Mutations in a minibinder against a Holliday junction resolvase

Target, a Holliday junction resolvase from Actinomycetes: MPSFQQRKAVGDAHEKRVAEELALRGWDVSPWGQGVLTEAVRVALRGTGSSLRWTPDLVAAKDRQVFLIDCKSRMTSRITQRHAVERAAVMAHLQLAAWTQLPICYVFDNLDVLTPLDVLMLGRTGPQPVAGSGSPYHLVPTRRSLAFDDVFGTTQQLHTPELGAA

Starting binder: KFSFKFMFLRVLTLIDDDEDVKEAVSEIMNSDDPSLEEAVEFALELAKLVLKFAEKKGKSPEYIKKLKELIKVLENMLAVVKAR

Folding the sequences together gives this model.
Amino acid sequence: MPSFQQRKAVGDAHEKRVAEELALRGWDVSPWGQGVLTEAVRVALRGTGSSLRWTPDLVAAKDRQVFLIDCKSRMTSRITQRHAVERAAVMAHLQLAAWTQLPICYVFDNLDVLTPLDVLMLGRTGPQPVAGSGSPYHLVPTRRSLAFDDVFGTTQQLHTPELGAA
Amino acid sequence: KFSFKFMFLRVLTLIDDDEDVKEAVSEIMNSDDPSLEEAVEFALELAKLVLKFAEKKGKSPEYIKKLKELIKVLENMLAVVKAR
């Protein structure tokens, strides 16, 4: 079983990759919520009933659009070809979207994208986890996912450095 | 084009393949980008209409349960948005 340090390193690497892919498409990206919390704070929050344990990792902005992005590392089964998101997280994210008035996206290891509504409506409820959060997972076939480029655009050509390229 | 209206309305077209539902969603998708409140209000009205016909057509209990859950989620979101 991978250690806690190994799981954290995988999650941090995925978050960095997602931020880089967004930047290549012209998005300004800031870590936020879970993306800036210390490990001690994250562990403490998991011991509470607070919805803050589910805050997304990144805020991304482009052309007056702003997204909250939750990076889902190792939440895709290669055997069953399904993405997994805890129902408690989905419900917290729907509330967060209403309060912030910002859309929320999940970005998985392969850059597949789902929204909390996609997960709720397109997924099937899996079995209750024994050692998890106490909340069942929604399992969504990967083929139902949106492509990263359909949501966030394609890579942008870099501007030349010449002055007044107007 | 990904937007609030796309997020809410896409789900309805994926769970119901009725041509009238698809047409209504398509018309909204071609309009100006609505506020979150406007998008939620439209999605809620459409979901309630879809539920009404689903009950008359005898759709599966699982389908009806999911559609009722969607409506409850949208009602809650609308209440939060309006309270702000």

All structures here were modeled rather than measured, so every effect on binding is a prediction.

Step 1. Arg10Trp changed a residue in the binder's first helix that formed a salt bridge with target Asp118, hydrogen-bonded to the backbone of Arg144 and lay against Leu146. The mutant was far less likely to bind, by the model, and was dropped. It could not be placed reliably on the target, probably because a bulky, neutral ring cannot replace arginine's charge pairing with aspartate.

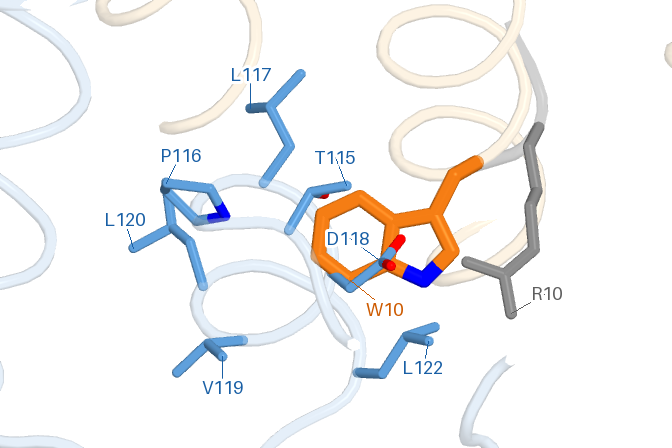
Arg10Trp overlaid on the earlier pose near target Asp118, with the old side chain gray, the new one orange and target residues blue. Each close-up shows one of several predicted models, with close polar atoms joined by dashes; only those that persist from model to model count as bonds in the text.

Step 2. Leu36Asn altered a third-helix residue that rested against target Gln101. It outperformed the starting binder in silico and became the best design so far. Asn36 hydrogen-bonded to Gln101, while binder Phe4 gained contact with target Ala98 and, along with binder Met7, lost contact with Pro103. An amide plausibly suited the polar glutamine better than leucine's hydrocarbon did.

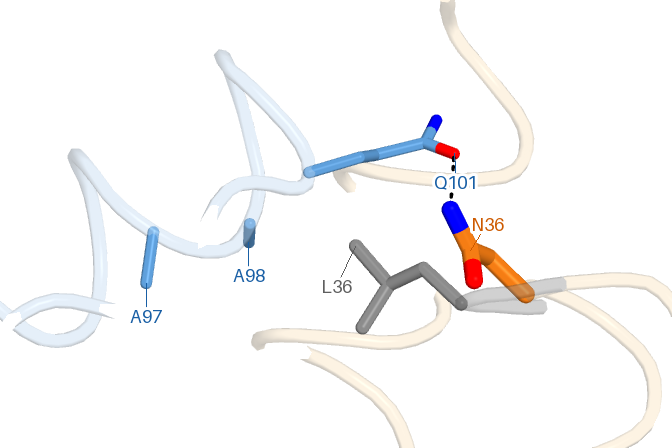
Leu36Asn beside target Ala97, Ala98 and Gln101.

Step 3. Val80Ile enlarged a fourth-helix side chain that touched target Ala98 and Trp99. The prediction was essentially unchanged, and valine stayed. Ile80 kept both contacts and reached Gln95; binder Met77 picked up target Leu94, but binder Phe2 lost Leu146. The site apparently had room for an extra carbon without rewarding it.

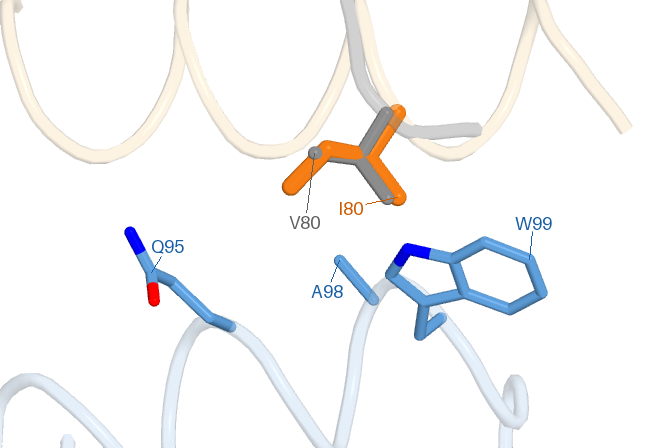
Val80Ile with target Gln95, Ala98 and Trp99.

Step 4. Phe4Ile replaced a first-helix ring that sat against target Ala97, Ala98, Gln101 and Leu102. This design came out far behind in the prediction and was set aside. No dependable binding pose emerged. Isoleucine is also hydrophobic, but its shorter, branched shape probably could not cover the same surface.

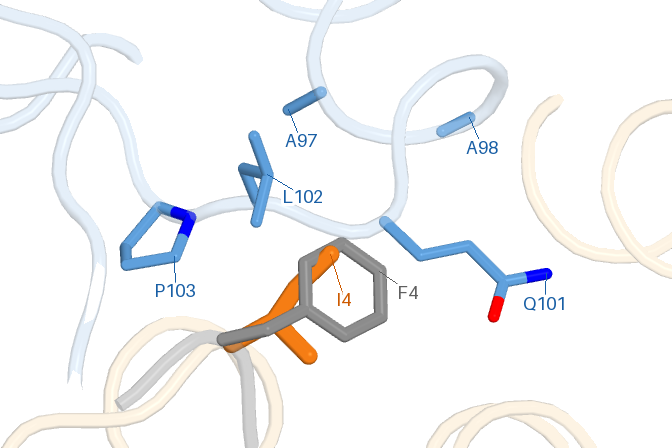
Phe4Ile near target Ala97, Ala98, Gln101 and Leu102.

Step 5. Phe4Gln put a flexible amide in place of the same ring, next to target Gln101 and Leu102. It was computed to be strongly unfavorable, so phenylalanine remained. The model again found no convincing arrangement. Glutamine can form hydrogen bonds, but it was likely a poor match for a patch made largely of alanine and leucine.

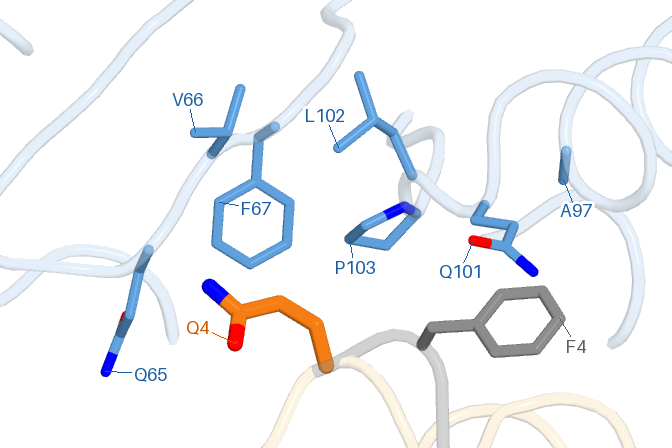
Phe4Gln with target Ala97, Gln101, Leu102 and Pro103.

Step 6. Phe4Ser exchanged the ring covering target Ala97, Ala98, Gln101 and Leu102 for a small hydroxyl side chain. The mutant underperformed badly in silico and was discarded. Its position on the target was uncertain, presumably because serine left most of the ring's space unfilled.

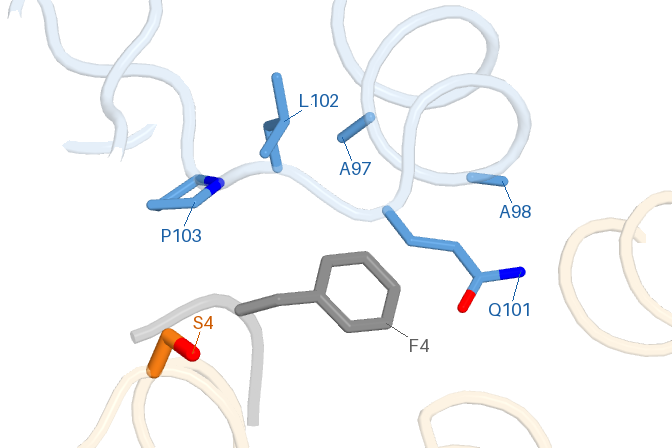
Phe4Ser overlaid on the earlier pose by target Ala97, Ala98, Gln101 and Leu102.

Step 7. Phe4Leu offered that same target patch a fairly large nonpolar side chain with no ring. By the model, it was much less likely to bind, and it was not kept. Leu4 made no consistent contact with the target, and binder Phe2 lost its backbone hydrogen bond to target Gln65. Hydrophobicity alone seemed insufficient, which pointed to the ring's size and flat shape.

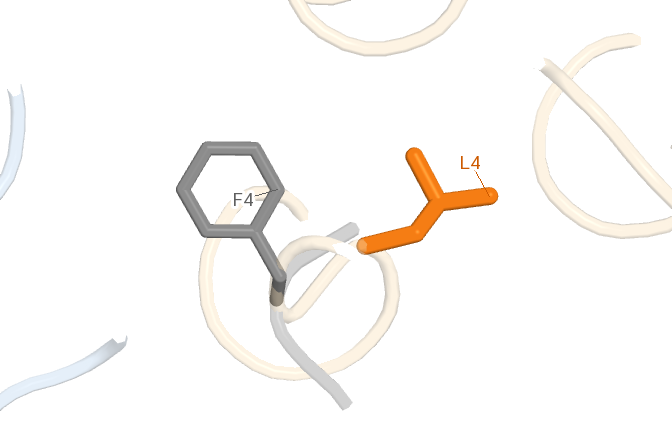
Phe4Leu with the old binder overlaid on the new pose, and no target residue near enough to draw.

Step 8. Arg84Gln changed the binder's last residue, which lay against target Trp99 and hydrogen-bonded to its backbone. It came out far ahead in the prediction and, with Asn36 retained, became the best design so far. Gln84 gave up the packing on Trp99, kept the backbone bond and added a hydrogen bond to target Gln101. A shorter, neutral amide, able both to donate and to accept hydrogen bonds, probably fitted these two partners better.

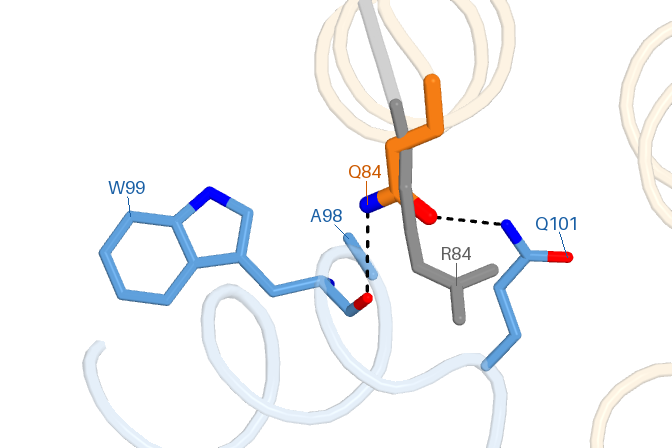
Arg84Gln beside target Ala98, Trp99 and Gln101.

Step 9. Phe4Ile was tried again, now alongside Gln84, with the ring still touching target Ala97, Ala98, Gln101 and Leu102. It fell far behind the best design so far in the prediction and was rejected. Ile4 touched only target Pro103. Binder Phe8 gained target Leu117, while binder Leu70 lost it and binder Phe2 lost Thr115. The added bond at the binder's end apparently could not make up for the missing ring.

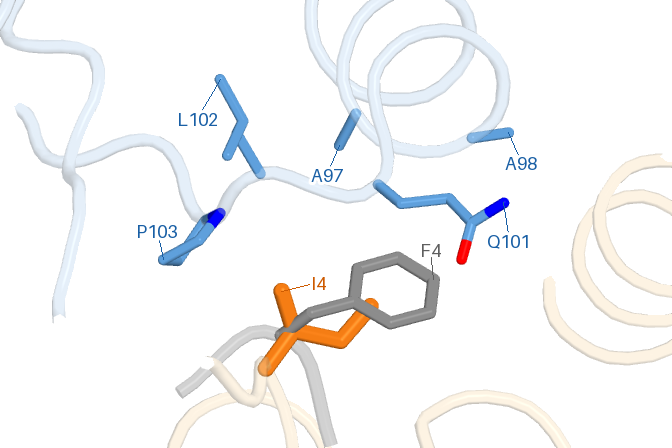
Phe4Ile in the Gln84 design, with target Ala97, Ala98, Gln101, Leu102 and Pro103.

Step 10. Pro61Lys altered a fourth-helix position that had no lasting contact with the target. The design performed about equally in silico, and proline stayed. Lys61 found no partner either, although binder Lys66 lost its hydrogen bond to the backbone of target Met121. The position probably lay too far from the interface to matter much.

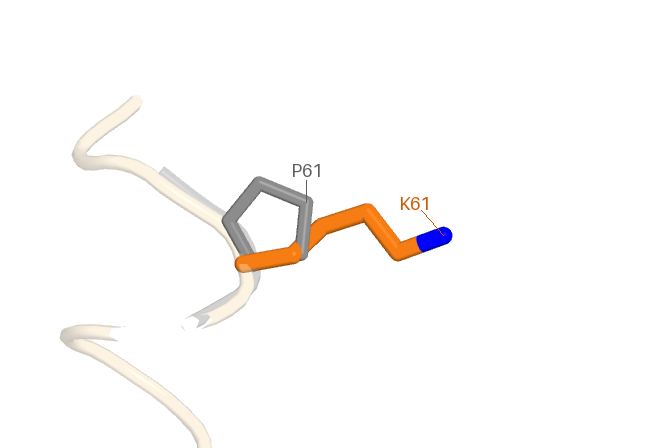
Pro61Lys, with no target residue within drawing range.

Step 11. Ile15Leu moved the branch point of a first-helix side chain that touched target Met121. The mutation was computed to be unfavorable and was not carried forward. Leu15 still touched Met121; binder Phe8 gained target Leu117, and binder Phe2 lost Pro103. These small shifts did not clearly explain the result.

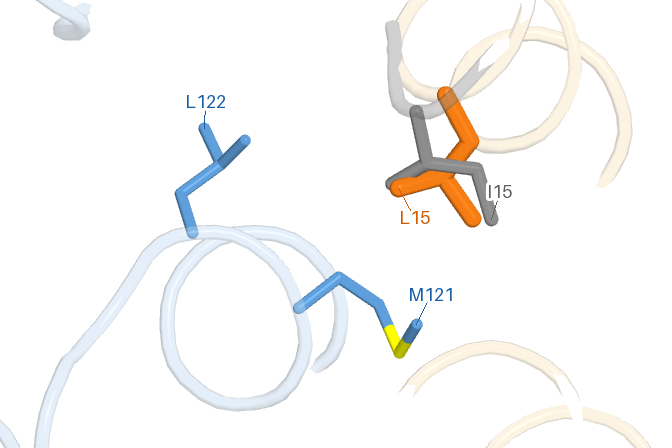
Ile15Leu next to target Met121 and Leu122.

Step 12. Met7Gln made a first-helix residue resting on target Thr115 more polar. It underperformed in silico, so methionine was retained. Gln7 still touched Thr115, but the surroundings rearranged. Binder Phe2 lost its bond to target Gln65 and its contact with Pro103, and binder Phe4 lost Ala97. In exchange, binder Phe2 reached target Cys105, binder Phe8 reached Leu117, and binder Arg10 bonded to the Arg144 backbone. Methionine's nonpolar chain may have seated the neighboring rings better.

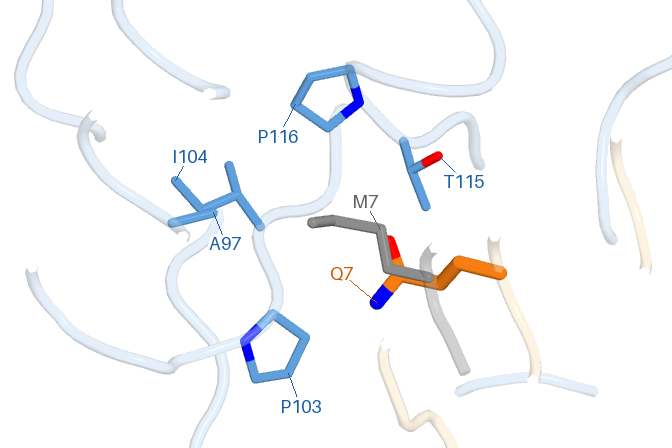
Met7Gln among target Ala97, Pro103 and Thr115.

Step 13. Lys1Tyr replaced the binder's first residue, which leaned on target Gln65. The model rated this mutant less likely to bind, and lysine stayed. Tyr1 had no stable partner, binder Phe2 lost target Thr115 and Leu146, and binder Leu70 lost Leu117. The stiffer side chain may have unsettled the terminal loop that held Phe2.

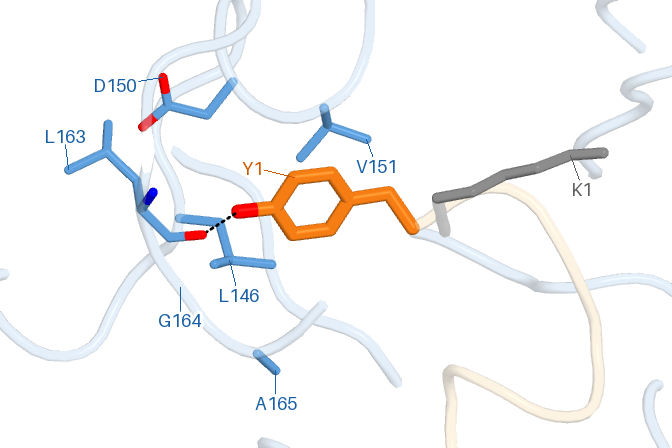
Lys1Tyr with the old binder overlaid on the new pose, near target Leu146, Asp150 and Val151.

Step 14. Phe4Asn substituted a short amide for the ring on target Ala97, Ala98, Gln101 and Leu102. It was computed to be highly unfavorable and was dropped. Asn4 only grazed target Gln101, Leu102 and Pro103, and binder Leu70 lost Leu117. Like the other replacements here, it probably lacked the broad nonpolar face that the patch needed.

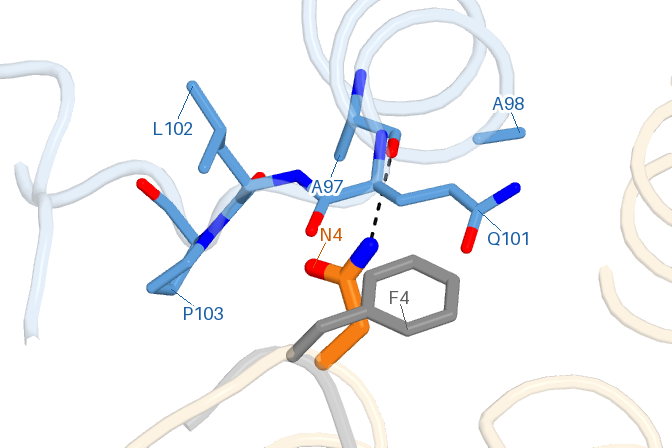
Phe4Asn near target Gln101, Leu102 and Pro103.

Step 15. Gln84Pro changed the terminal residue that hydrogen-bonded to target Gln101 and the Trp99 backbone. It came out behind in the prediction, and glutamine was kept. Pro84 held no consistent contact with the target. Proline's side chain cannot form hydrogen bonds, and the loss of both was the likely cost.

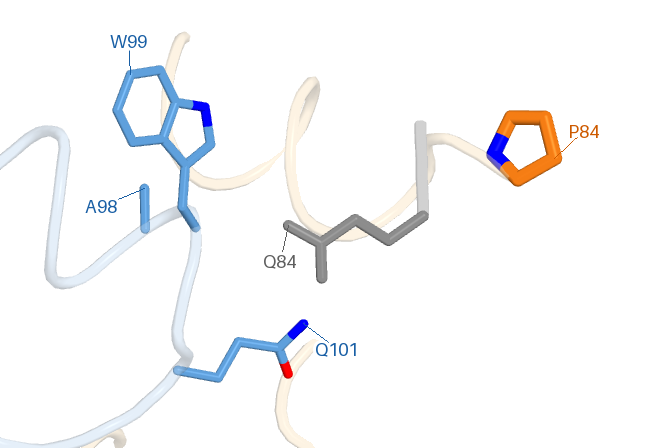
Gln84Pro by target Ala98, Trp99 and Gln101.

Step 16. Phe2Tyr added a hydroxyl to a loop residue that nestled among target Phe67, Pro103, Thr115, Leu146 and Val151 and made a backbone hydrogen bond to Gln65. The mutant underperformed in silico and was set aside. Of those partners, Tyr2 kept only Phe67 and Val151, and it bonded to the backbone of target Asp150. Binder Met7 gained target Pro103, while binder Leu70 lost Leu117. Satisfying the hydroxyl may have pulled the ring out of its mostly nonpolar pocket.

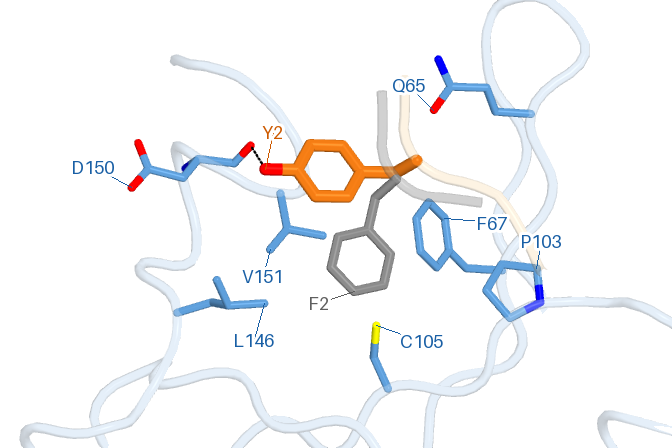
Phe2Tyr with target Phe67, Leu146, Asp150 and Val151.

Step 17. Arg10Tyr replaced the arginine that paired with target Asp118 and touched Leu146. Binding was far less likely, by the model, and arginine remained. As with tryptophan, no trustworthy pose was found. Both rings removed the positive charge and added rigid bulk, so either effect could have been responsible.

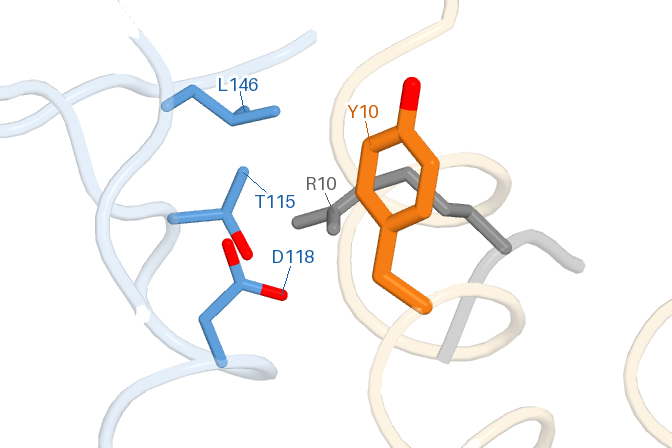
Arg10Tyr overlaid on the earlier pose by target Thr115, Asp118 and Leu146.

Step 18. Phe2Leu placed a smaller nonpolar side chain in the pocket formed by target Phe67, Pro103, Thr115, Leu146 and Val151. It came out roughly level in the prediction, and phenylalanine stayed. Leu2 kept Phe67, Thr115 and Val151, but lost the other two and the backbone bond to target Gln65. This pocket seemed to care more about nonpolar character than about a ring.

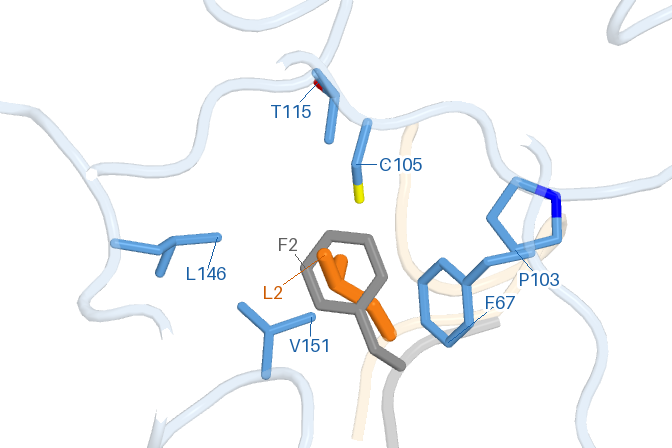
Phe2Leu among target Phe67, Thr115, Leu146 and Val151.

The best design overall carried Leu36Asn and Arg84Gln. It had a confidently modeled interface and was predicted to be far more likely to bind than the starting binder.

Final binder: KFSFKFMFLRVLTLIDDDEDVKEAVSEIMNSDDPSNEEAVEFALELAKLVLKFAEKKGKSPEYIKKLKELIKVLENMLAVVKAQ

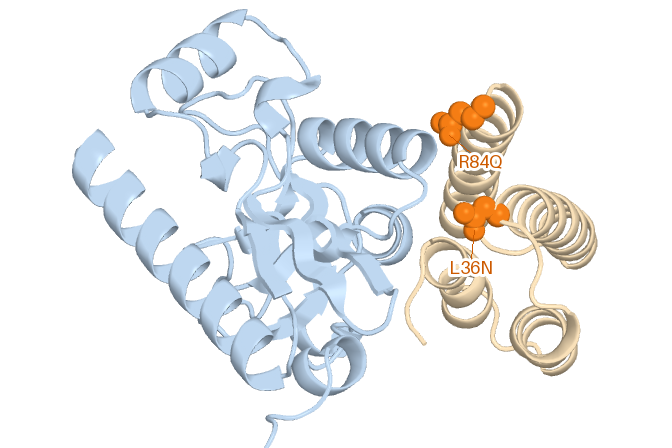
The final complex, with the target pale blue, the binder pale orange and the side chains that differ from the start as orange spheres.

For this target, the predictions favored two anchors in the binder's first helix: Phe4 on target Ala97, Ala98, Gln101 and Leu102, and positively charged Arg10 against target Asp118. Smaller or polar residues at 4 and aromatic rings at 10 were the costliest changes. The predictions also favored amides at binder positions 36 and 84, both bonding to target Gln101, with Gln84 holding the Trp99 backbone too.

Nonpolar side chains suited binder position 2 (phenylalanine or leucine, by target Phe67 and Val151), position 7 (methionine, on Thr115) and position 80 (valine or isoleucine, on Ala98 and Trp99). Binder Val11, Leu14, Leu70 and Val73 covered target Leu117, Met121, Leu122 and Leu94, and binder Glu69 paired with target Arg87, but these went untested. The model argued for avoiding tyrosine at binder positions 1 and 2, glutamine at 7, leucine at 15 and proline at 84.